Stepwise redesign of a nanobody against a Miro domain

The target, a Miro domain-containing protein from Euteleostomi: MRRDVRILLLGEAQVGKTSLILSLVGEEFPEEVPPRAEEITIPADVTPEKVPTHIVDYSEAEQTDEELRQEIHKANVVCVVYDVSEEATIEKIRTKWIPLVNGGSTRGPRVPIILVGNKSDLRPGSSMEAVLPIMSQFPEIETCVECSAKNLRNISELFYYAQKAVLHPTAPLYDPEAKRVTSCQPG
The starting binder, a nanobody of 118 residues: QVQLVEYGGGSVQAGGYLRLSCVASGSSVSEYVTGWYRQAPGKERELVASINTLGILRYADSVKGRFTISRDNAKNTVYLQMNSLKPEDTAVYYCAARERGTRSRPYWGQGTQVTVSS

Predicted starting complex, target first:
Amino acid sequence: MRRDVRILLLGEAQVGKTSLILSLVGEEFPEEVPPRAEEITIPADVTPEKVPTHIVDYSEAEQTDEELRQEIHKANVVCVVYDVSEEATIEKIRTKWIPLVNGGSTRGPRVPIILVGNKSDLRPGSSMEAVLPIMSQFPEIETCVECSAKNLRNISELFYYAQKAVLHPTAPLYDPEAKRVTSCQPG
Amino acid sequence: QVQLVEYGGGSVQAGGYLRLSCVASGSSVSEYVTGWYRQAPGKERELVASINTLGILRYADSVKGRFTISRDNAKNTVYLQMNSLKPEDTAVYYCAARERGTRSRPYWGQGTQVTVSS
Repeated sequence: MRRDVRILLLGEAQVGKTSLILSLVGEEFPEEVPPRAEEITIPADVTPEKVPTHIVDYSEAEQTDEELRQEIHKANVVCVVYDVSEEATIEKIRTKWIPLVNGGSTRGPRVPIILVGNKSDLRPGSSMEAVLPIMSQFPEIETCVECSAKNLRNISELFYYAQKAVLHPTAPLYDPEAKRVTSCQPG
Repeated sequence: QVQLVEYGGGSVQAGGYLRLSCVASGSSVSEYVTGWYRQAPGKERELVASINTLGILRYADSVKGRFTISRDNAKNTVYLQMNSLKPEDTAVYYCAARERGTRSRPYWGQGTQVTVSS
């Protein structure tokens, strides 16, 4: 009865969004990164929830605004990727990406959002102070994950949390020490 | 360290099939990103298919839909089922196993020849 889970990754250029997708598959940091990763299908038997998962990259260089709106409409969950070391990319979560996700689906159910802090190898744990207020402001944000494509930290966890946000939207993903789930772990 | 031995190469006619086996020893194959590479005469070695430590698969575009990689942890073996073979698939096929992580060097098998005649 369960449907496939479709995960769309969004974010500013240079945050390492495409590198995250490629590092999941190759389990190494990619040396050459195309403008857009090919859609990845993770078979059901590989996922904890036993549901096929599709990972879709967005590229401003290759896709129009209309194509973006179509991908947001098809997505079951959106991952908004930022660079933990670049405050401007964090600010874009509030000013650009959340409005785009919400504006494209005002008539449908709210699309859950996962915030993804990439490049944690540069400044581990450094983004939480800036991100928590954003999470409090927008209830559609289910959780945040800090990760590093370079160090392969929290890569599979990111996609598992995105899958769970679709399949178990009322199930708690809580750290008992916090009001929201936090899963930015070293290694 | 892991050691890899390939089996199953040979000659077949176009449209045929072969199944390659890569038997690992010294370590569990499931702890590695394991894959098949091939090298035709005068060409660079290229990835054909891989299976990572999580079980996520990857295929070269030229083999999608025709080749299937799989892993049997109990036998410590990785397989490549090759269907609808073409003369362009003629190459030495190598099994490789790499630890996850940046800058890991793979362990290589000795290779097995696959020849597809038209």

Miro proteins are GTPases best known from the outer mitochondrial membrane. Numbering here is sequential along each chain, not an antibody scheme. The site on the target mixes greasy and acidic surface. Leu24, Val25 and Gly26 lie in a helix and lead into a loop carrying Glu27, Glu28 and Phe29. Beside them are strand residues Thr41 and Ile42, then Pro43, with Val46 and Ser156 in helices and Glu38, Lys150 and Leu152 in loops.

In the starting model, the binder's CDR1 contributed Val33, which packed on target Glu27. From CDR2, the Asn52 side chain hydrogen-bonded to the backbone of target Leu24 and Val25, Thr53 bonded to Glu27, Ile56 packed on Leu24 and Ile42, and Arg58 packed on Val25. From CDR3, Arg98 and Arg100 formed salt bridges with target Glu28 and Glu27, Gly101 paired backbone to backbone with Glu27, and Thr102 bonded to the backbone of Phe29. In the framework, Lys64 formed a salt bridge with target Glu38, while Asp61 sat near that same acid.

The structures are computed, and so is every verdict on binding, which rests on how a structure prediction model rated the interface; nothing was measured.

1. Step 1 combined three substitutions in the starting design, T53Y and R58Y in CDR2 and R100M in CDR3, and came out far behind in the prediction. Thr53 had made two hydrogen bonds to target Glu27, one from its own backbone, and Arg100 had packed on Glu27 and Leu152 while pairing with the acid's charge. The model gave no trustworthy placement for the variant, so its new contacts cannot be read. Methionine cannot replace arginine's charge, which may have contributed, but the three changes cannot be separated. The starting design remained the current lead.

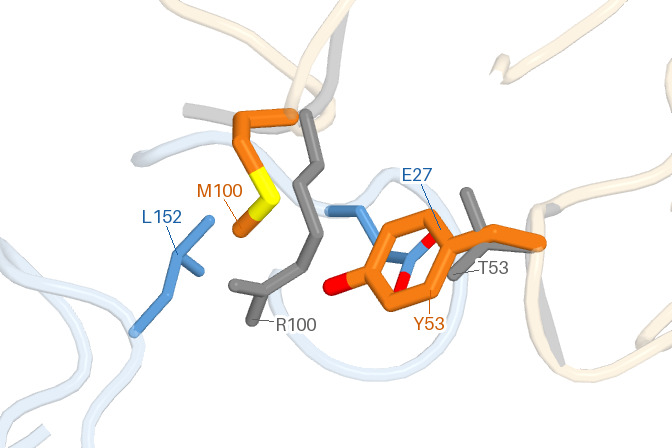
Close-up of T53Y and R100M laid onto the earlier design's pose, with the old side chains gray, the new ones orange and target residues Glu27 and Leu152 blue. The close-ups each come from a single predicted structure, whose polar contacts are dashed; a bond that most other predictions lack is treated as absent in the text.

2. Step 2 made one substitution in the starting design, T53I in CDR2, and it too fell far behind in the prediction. Thr53 had packed on target Glu27 as well as hydrogen-bonding to it. Isoleucine is close to threonine in size but has no hydroxyl, so the loss of a polar partner for the acid is a likely reason. With no reliable pose, that stays an inference. The lead did not change.

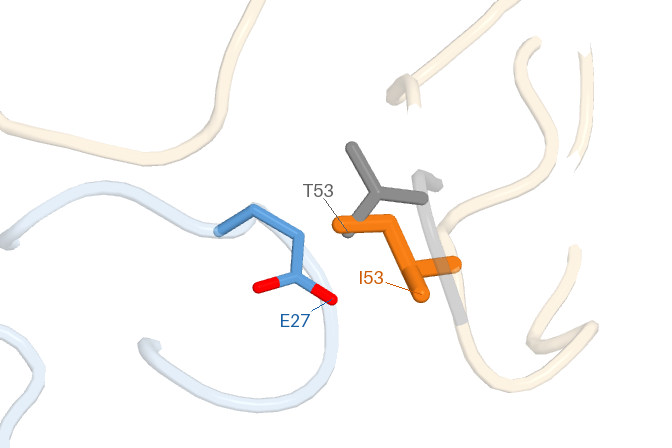
Close-up of T53I beside target residue Glu27.

3. Step 3 changed three CDR3 residues of the starting design, R98K, S104T and R105Y, and came out behind in the prediction, though not drastically. Lys98 kept the salt bridge to target Glu28 and the bond to the backbone of Gly26, and added one to the backbone of Glu27, but it no longer packed on Glu28. Binder positions 104 and 105 had no lasting target contact before or after. The unchanged Arg103 gained contacts with Phe29 and Glu31 of the target. Lysine's smaller head group may cover the acid less well, but the contacts do not settle the matter. The starting design stayed in the lead.

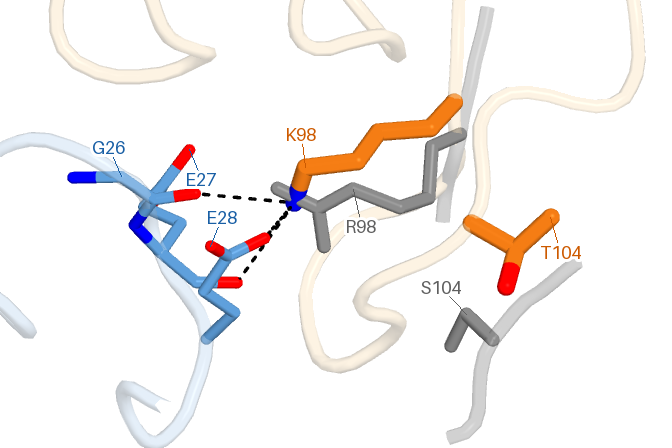
Close-up of R98K and S104T with target residues Gly26, Glu27 and Glu28.

4. Step 4 put V33A in CDR1, R58S in CDR2 and G101H in CDR3 of the starting design, and the result was far behind in the prediction. Val33 had packed on target Glu27, Arg58 on Val25, and Gly101 had paired with Glu27 through its backbone. No dependable pose came back. Alanine and serine are both smaller than the residues they replaced, so lost packing is a plausible cause, but the trio leaves the blame shared. The lead was unchanged.

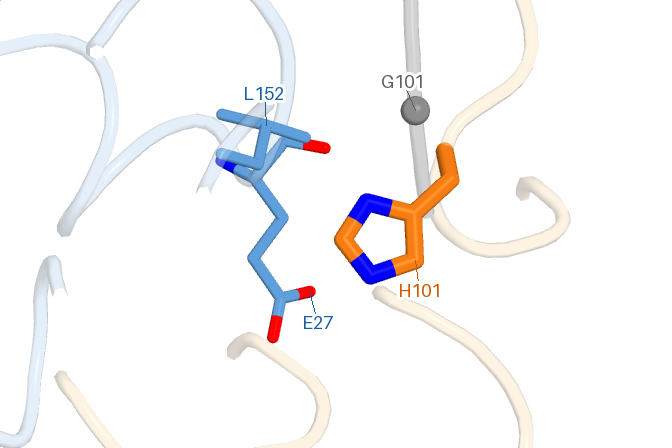
Close-up of G101H with target residues Glu27 and Leu152.

5. Step 5 tested G101H alone on the starting design, and it came out behind in the prediction, by less than the trio had. The backbone pairing with target Glu27 survived, and His101 packed on Leu152. Nearby, binder Ile56 exchanged its packing on target Ile42 for Val25, and Arg103 formed a salt bridge with Glu31. A bulky ring in place of glycine may have disturbed its surroundings. Since this variant kept a readable pose, G101H alone does not account for the collapse in step 4. The starting design still led.

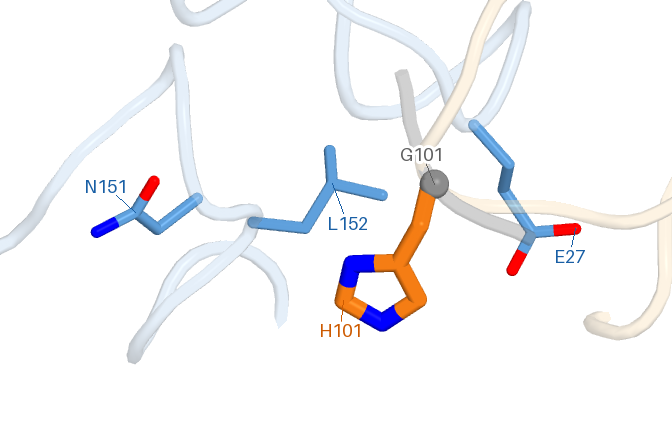
Close-up of G101H with target residues Glu27, Asn151 and Leu152.

6. Step 6 made the substitution L57Y in CDR2 of the starting design, and it came out ahead in the prediction. Leu57 had made no lasting contact with the target, whereas Tyr57 packed on Pro43. Aromatic rings commonly pack well against proline, which probably helped. Arg103 of the binder also gained packing and a salt bridge with target Glu31. The L57Y design became the current lead.

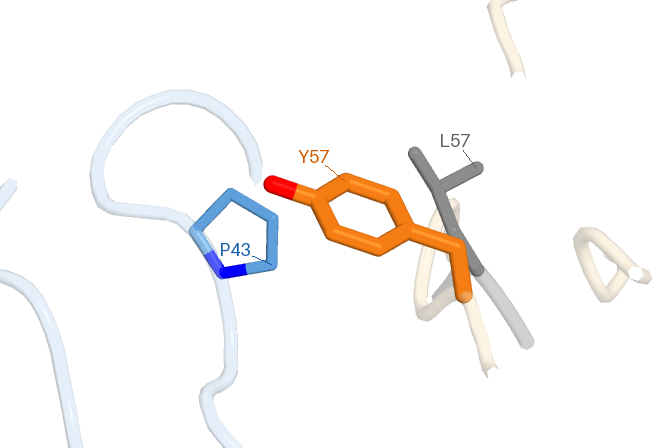
Close-up of L57Y with target residue Pro43.

7. Step 7 added L54D, also in CDR2, to the current lead, and dropped far behind in the prediction. Leu54 had touched target Leu24, Glu27, Val46 and Ser156 only lightly. Asp54 gained a hydrogen bond to Ser156, and Arg100 gained packing on Leu152, yet the new acid sat close to Glu27. Repulsion between the two negative charges is the likely reason. The L57Y design kept its place.

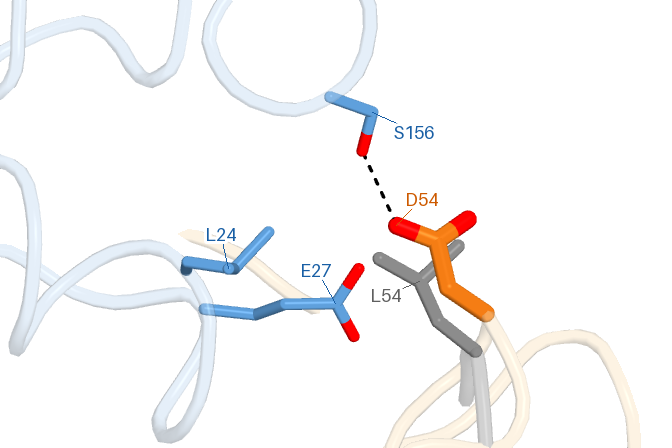
Close-up of L54D with target residues Leu24, Glu27 and Ser156.

8. Step 8 combined Y57W and R58K in CDR2 with R103N in CDR3, built on the L57Y design, and came out ahead in the prediction. Trp57 still packed on target Pro43, and Lys58 still packed on Val25. Asn103 lost both the packing and the salt bridge that Arg103 had made with Glu31, so the gain did not depend on that contact. Tryptophan's larger aromatic surface may suit the proline, but no single change can claim the credit. The triple variant became the current lead.

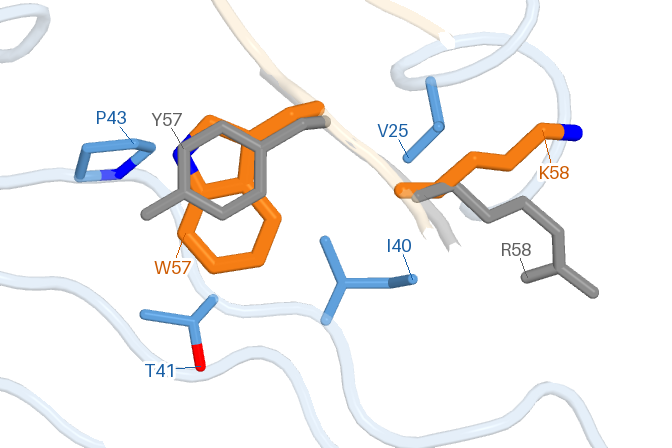
Close-up of Y57W and R58K with target residues Val25, Ile40, Thr41 and Pro43.

9. Step 9 put G55P in CDR2 and R98Y and T102V in CDR3 of the new lead, and came out far behind in the prediction. Gly55 had only brushed target Pro43 and Val46. Arg98 had held Glu28 by a salt bridge, and Thr102 had bonded to the backbone of Phe29. The model offered no pose worth interpreting. Tyrosine has no positive charge and valine no hydroxyl, so lost polar contacts are a reasonable suspicion, with the share of each unknown. The step 8 design stayed in the lead.

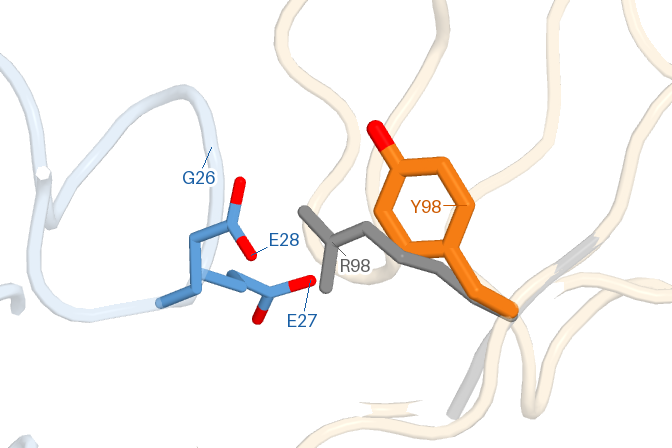
Close-up of R98Y laid onto the earlier design's pose, with target residues Gly26, Glu27 and Glu28.

10. Step 10 made only R100H, in CDR3 of the current lead, and ended far behind in the prediction. His100 still packed on target Glu27 and Leu152, but the salt bridge with Glu27 was gone. Histidine is mostly uncharged at neutral pH, so the missing positive charge is the likeliest cause. The lead held.

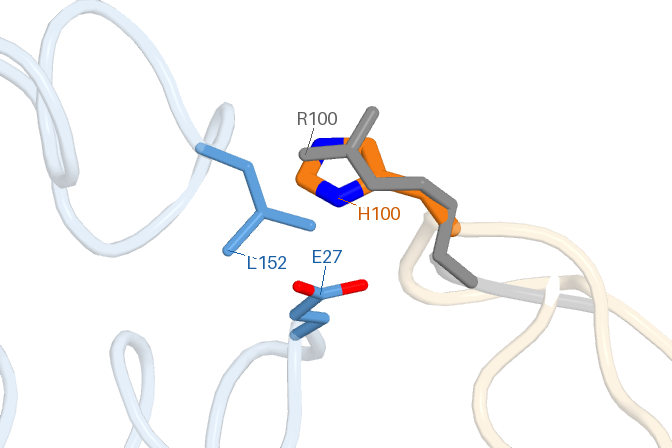
Close-up of R100H with target residues Glu27 and Leu152.

11. Step 11 made only G55N, in CDR2 of the current lead, and came out behind in the prediction. Where Gly55 had barely met the target, Asn55 packed on Val46, and neighboring Ile56 added packing on Val25. More contact did not mean a better rating here, perhaps because a polar side chain gains little against valine. The lead again stood.

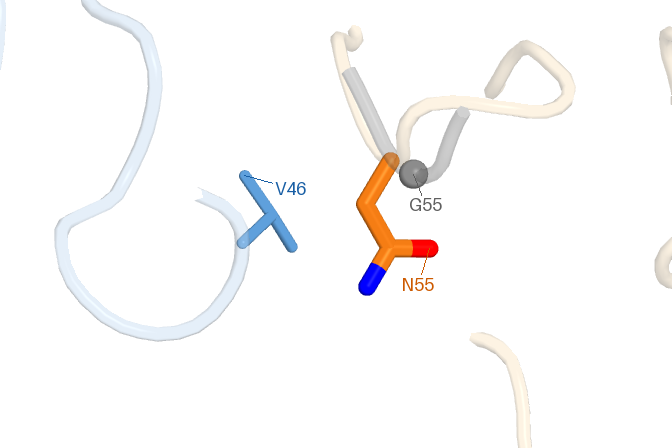
Close-up of G55N with target residue Val46.

12. Step 12 made only T53N, in CDR2 of the current lead, and finished far behind in the prediction. Asparagine is polar and can hydrogen-bond, yet no credible pose emerged to show whether it still met target Glu27. Polarity alone therefore seems not to be enough at this position; the contacts do not say what else threonine supplies. The lead was kept.

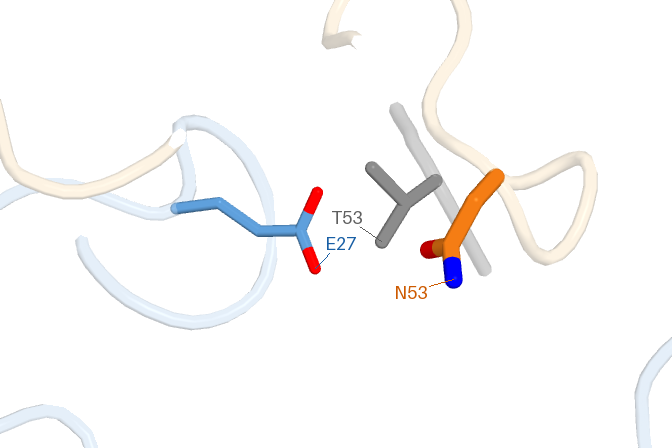
Close-up of T53N laid onto the earlier design's pose, with target residue Glu27.

13. Step 13 combined G55P and W57S in CDR2 with R100I in CDR3 of the current lead, and came out far behind in the prediction. Trp57 had packed on target Pro43, and Arg100 had bridged to Glu27. The placement was too uncertain to read. Serine has no aromatic ring and isoleucine no charge, so both changes removed something the interface had used, though the step cannot apportion the damage. The lead remained.

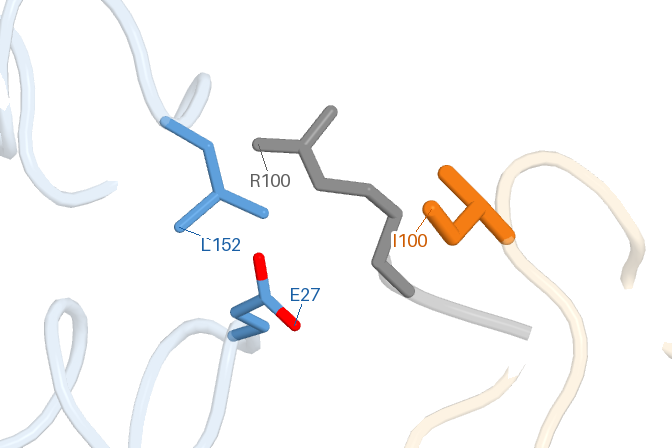
Close-up of R100I laid onto the earlier design's pose, with target residues Glu27 and Leu152.

14. Step 14 made only T102S, in CDR3 of the current lead, and came out level with it in the prediction. Ser102 kept the side-chain hydrogen bond to the backbone of target Phe29 but lost the packing on that residue. Serine keeps threonine's hydroxyl and lacks its methyl group, which suggests that the methyl matters little. With no gain, the substitution was not carried forward.

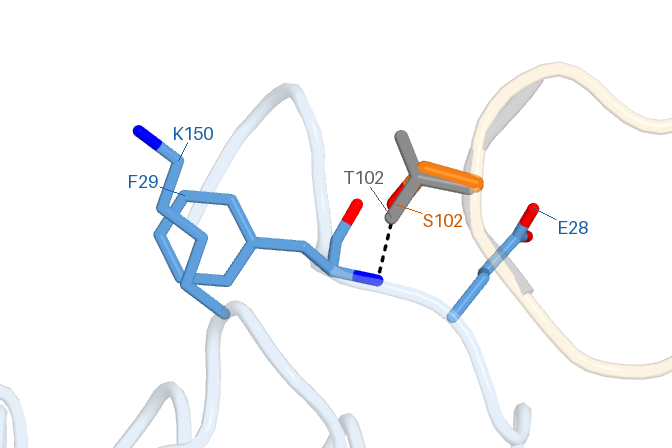
Close-up of T102S with target residues Glu28, Phe29 and Lys150.

15. Step 15 combined V33K in CDR1 with N52L and T53K in CDR2 of the current lead, and fell far behind in the prediction. Asn52 had bonded to the backbone of target Leu24 and Val25, and both Val33 and Thr53 had packed on Glu27. The resulting pose could not be trusted. Leucine cannot make asparagine's side-chain hydrogen bonds, a probable part of the loss, but the three effects are entangled. The lead did not move.

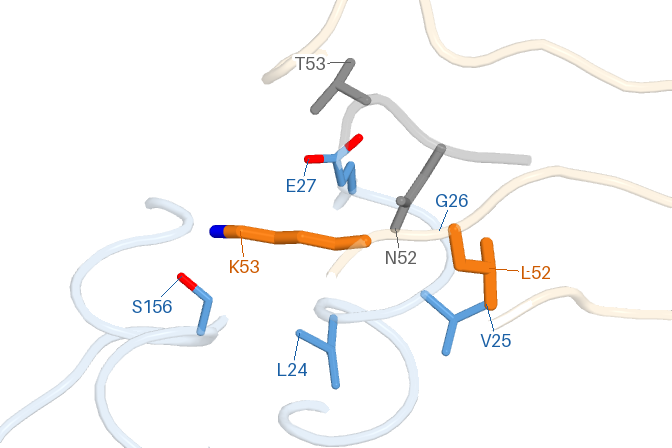
Close-up of T53K and N52L laid onto the earlier design's pose, with target residues Leu24, Val25, Gly26, Glu27 and Ser156.

16. Step 16 combined V33I in CDR1 with N52I and G55N in CDR2 of the current lead, and was far behind in the prediction. No firm pose was obtained. G55N alone had cost less and kept its pose in step 11, so the heavier loss points to V33I, N52I or the combination. Isoleucine, like leucine, lacks the polar group that Asn52 used on the target backbone. The step 8 design was still the current lead.

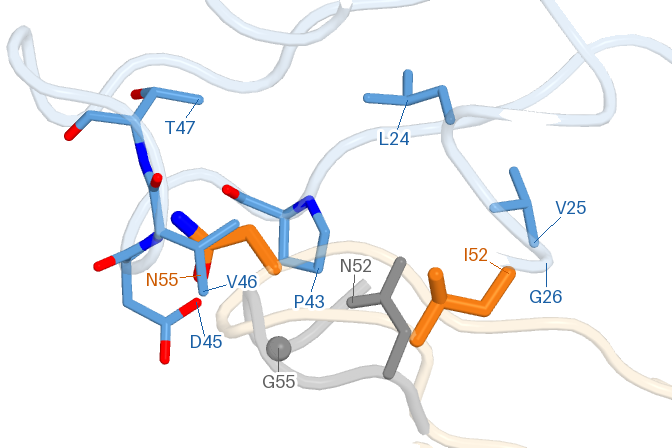
Close-up of N52I and G55N laid onto the earlier design's pose, with target residues Leu24, Val25, Gly26, Pro43, Asp45, Val46 and Thr47.

The best design overall was therefore the one from step 8, which differs from the start by L57W, R58K and R103N: QVQLVEYGGGSVQAGGYLRLSCVASGSSVSEYVTGWYRQAPGKERELVASINTLGIWKYADSVKGRFTISRDNAKNTVYLQMNSLKPEDTAVYYCAARERGTNSRPYWGQGTQVTVSS

It came out ahead of the starting design in the prediction, with a confidently modelled interface that kept the original contacts around target Glu27 and Glu28 and added Trp57 on Pro43.

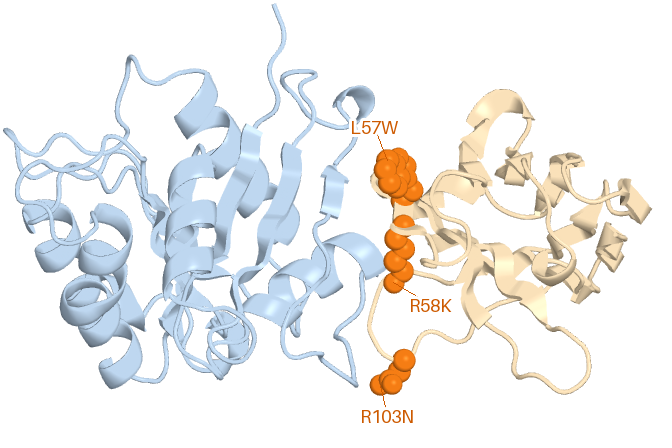
The whole final complex, with the target pale blue, the binder pale orange and the side chains that differ from the start shown as orange spheres.

What this target wants from a binder, as far as the predictions go, is a positive, hydrogen-bonding surface around its acidic loop and an aromatic side chain over Pro43. Binder position 100 favors arginine: histidine alone kept the packing but lost the salt bridge and fell far behind, and methionine and isoleucine failed in combinations. Position 53 favors threonine, since isoleucine and asparagine each failed alone. Position 57 favors an aromatic residue; tyrosine helped by itself, while tryptophan's advantage over it is unproven because other changes came with it.

Other lessons are less certain. Position 98 seems to want arginine, and position 52 a side chain that can hydrogen-bond to the target's backbone, but both were varied only in company. So was Val33, whose replacements by alanine, lysine and isoleucine all sat in failed combinations. Position 58 accepted lysine within a winning set. Position 102 tolerated serine, which suggests that a hydroxyl is enough there. Glycine looks best at positions 55 and 101, where asparagine and histidine, respectively, each cost something alone. Lys64, which pairs with target Glu38, was never varied. The clearest thing to avoid is a negative charge facing Glu27, as at position 54; beyond that, extra contacts should not be taken as a gain in themselves.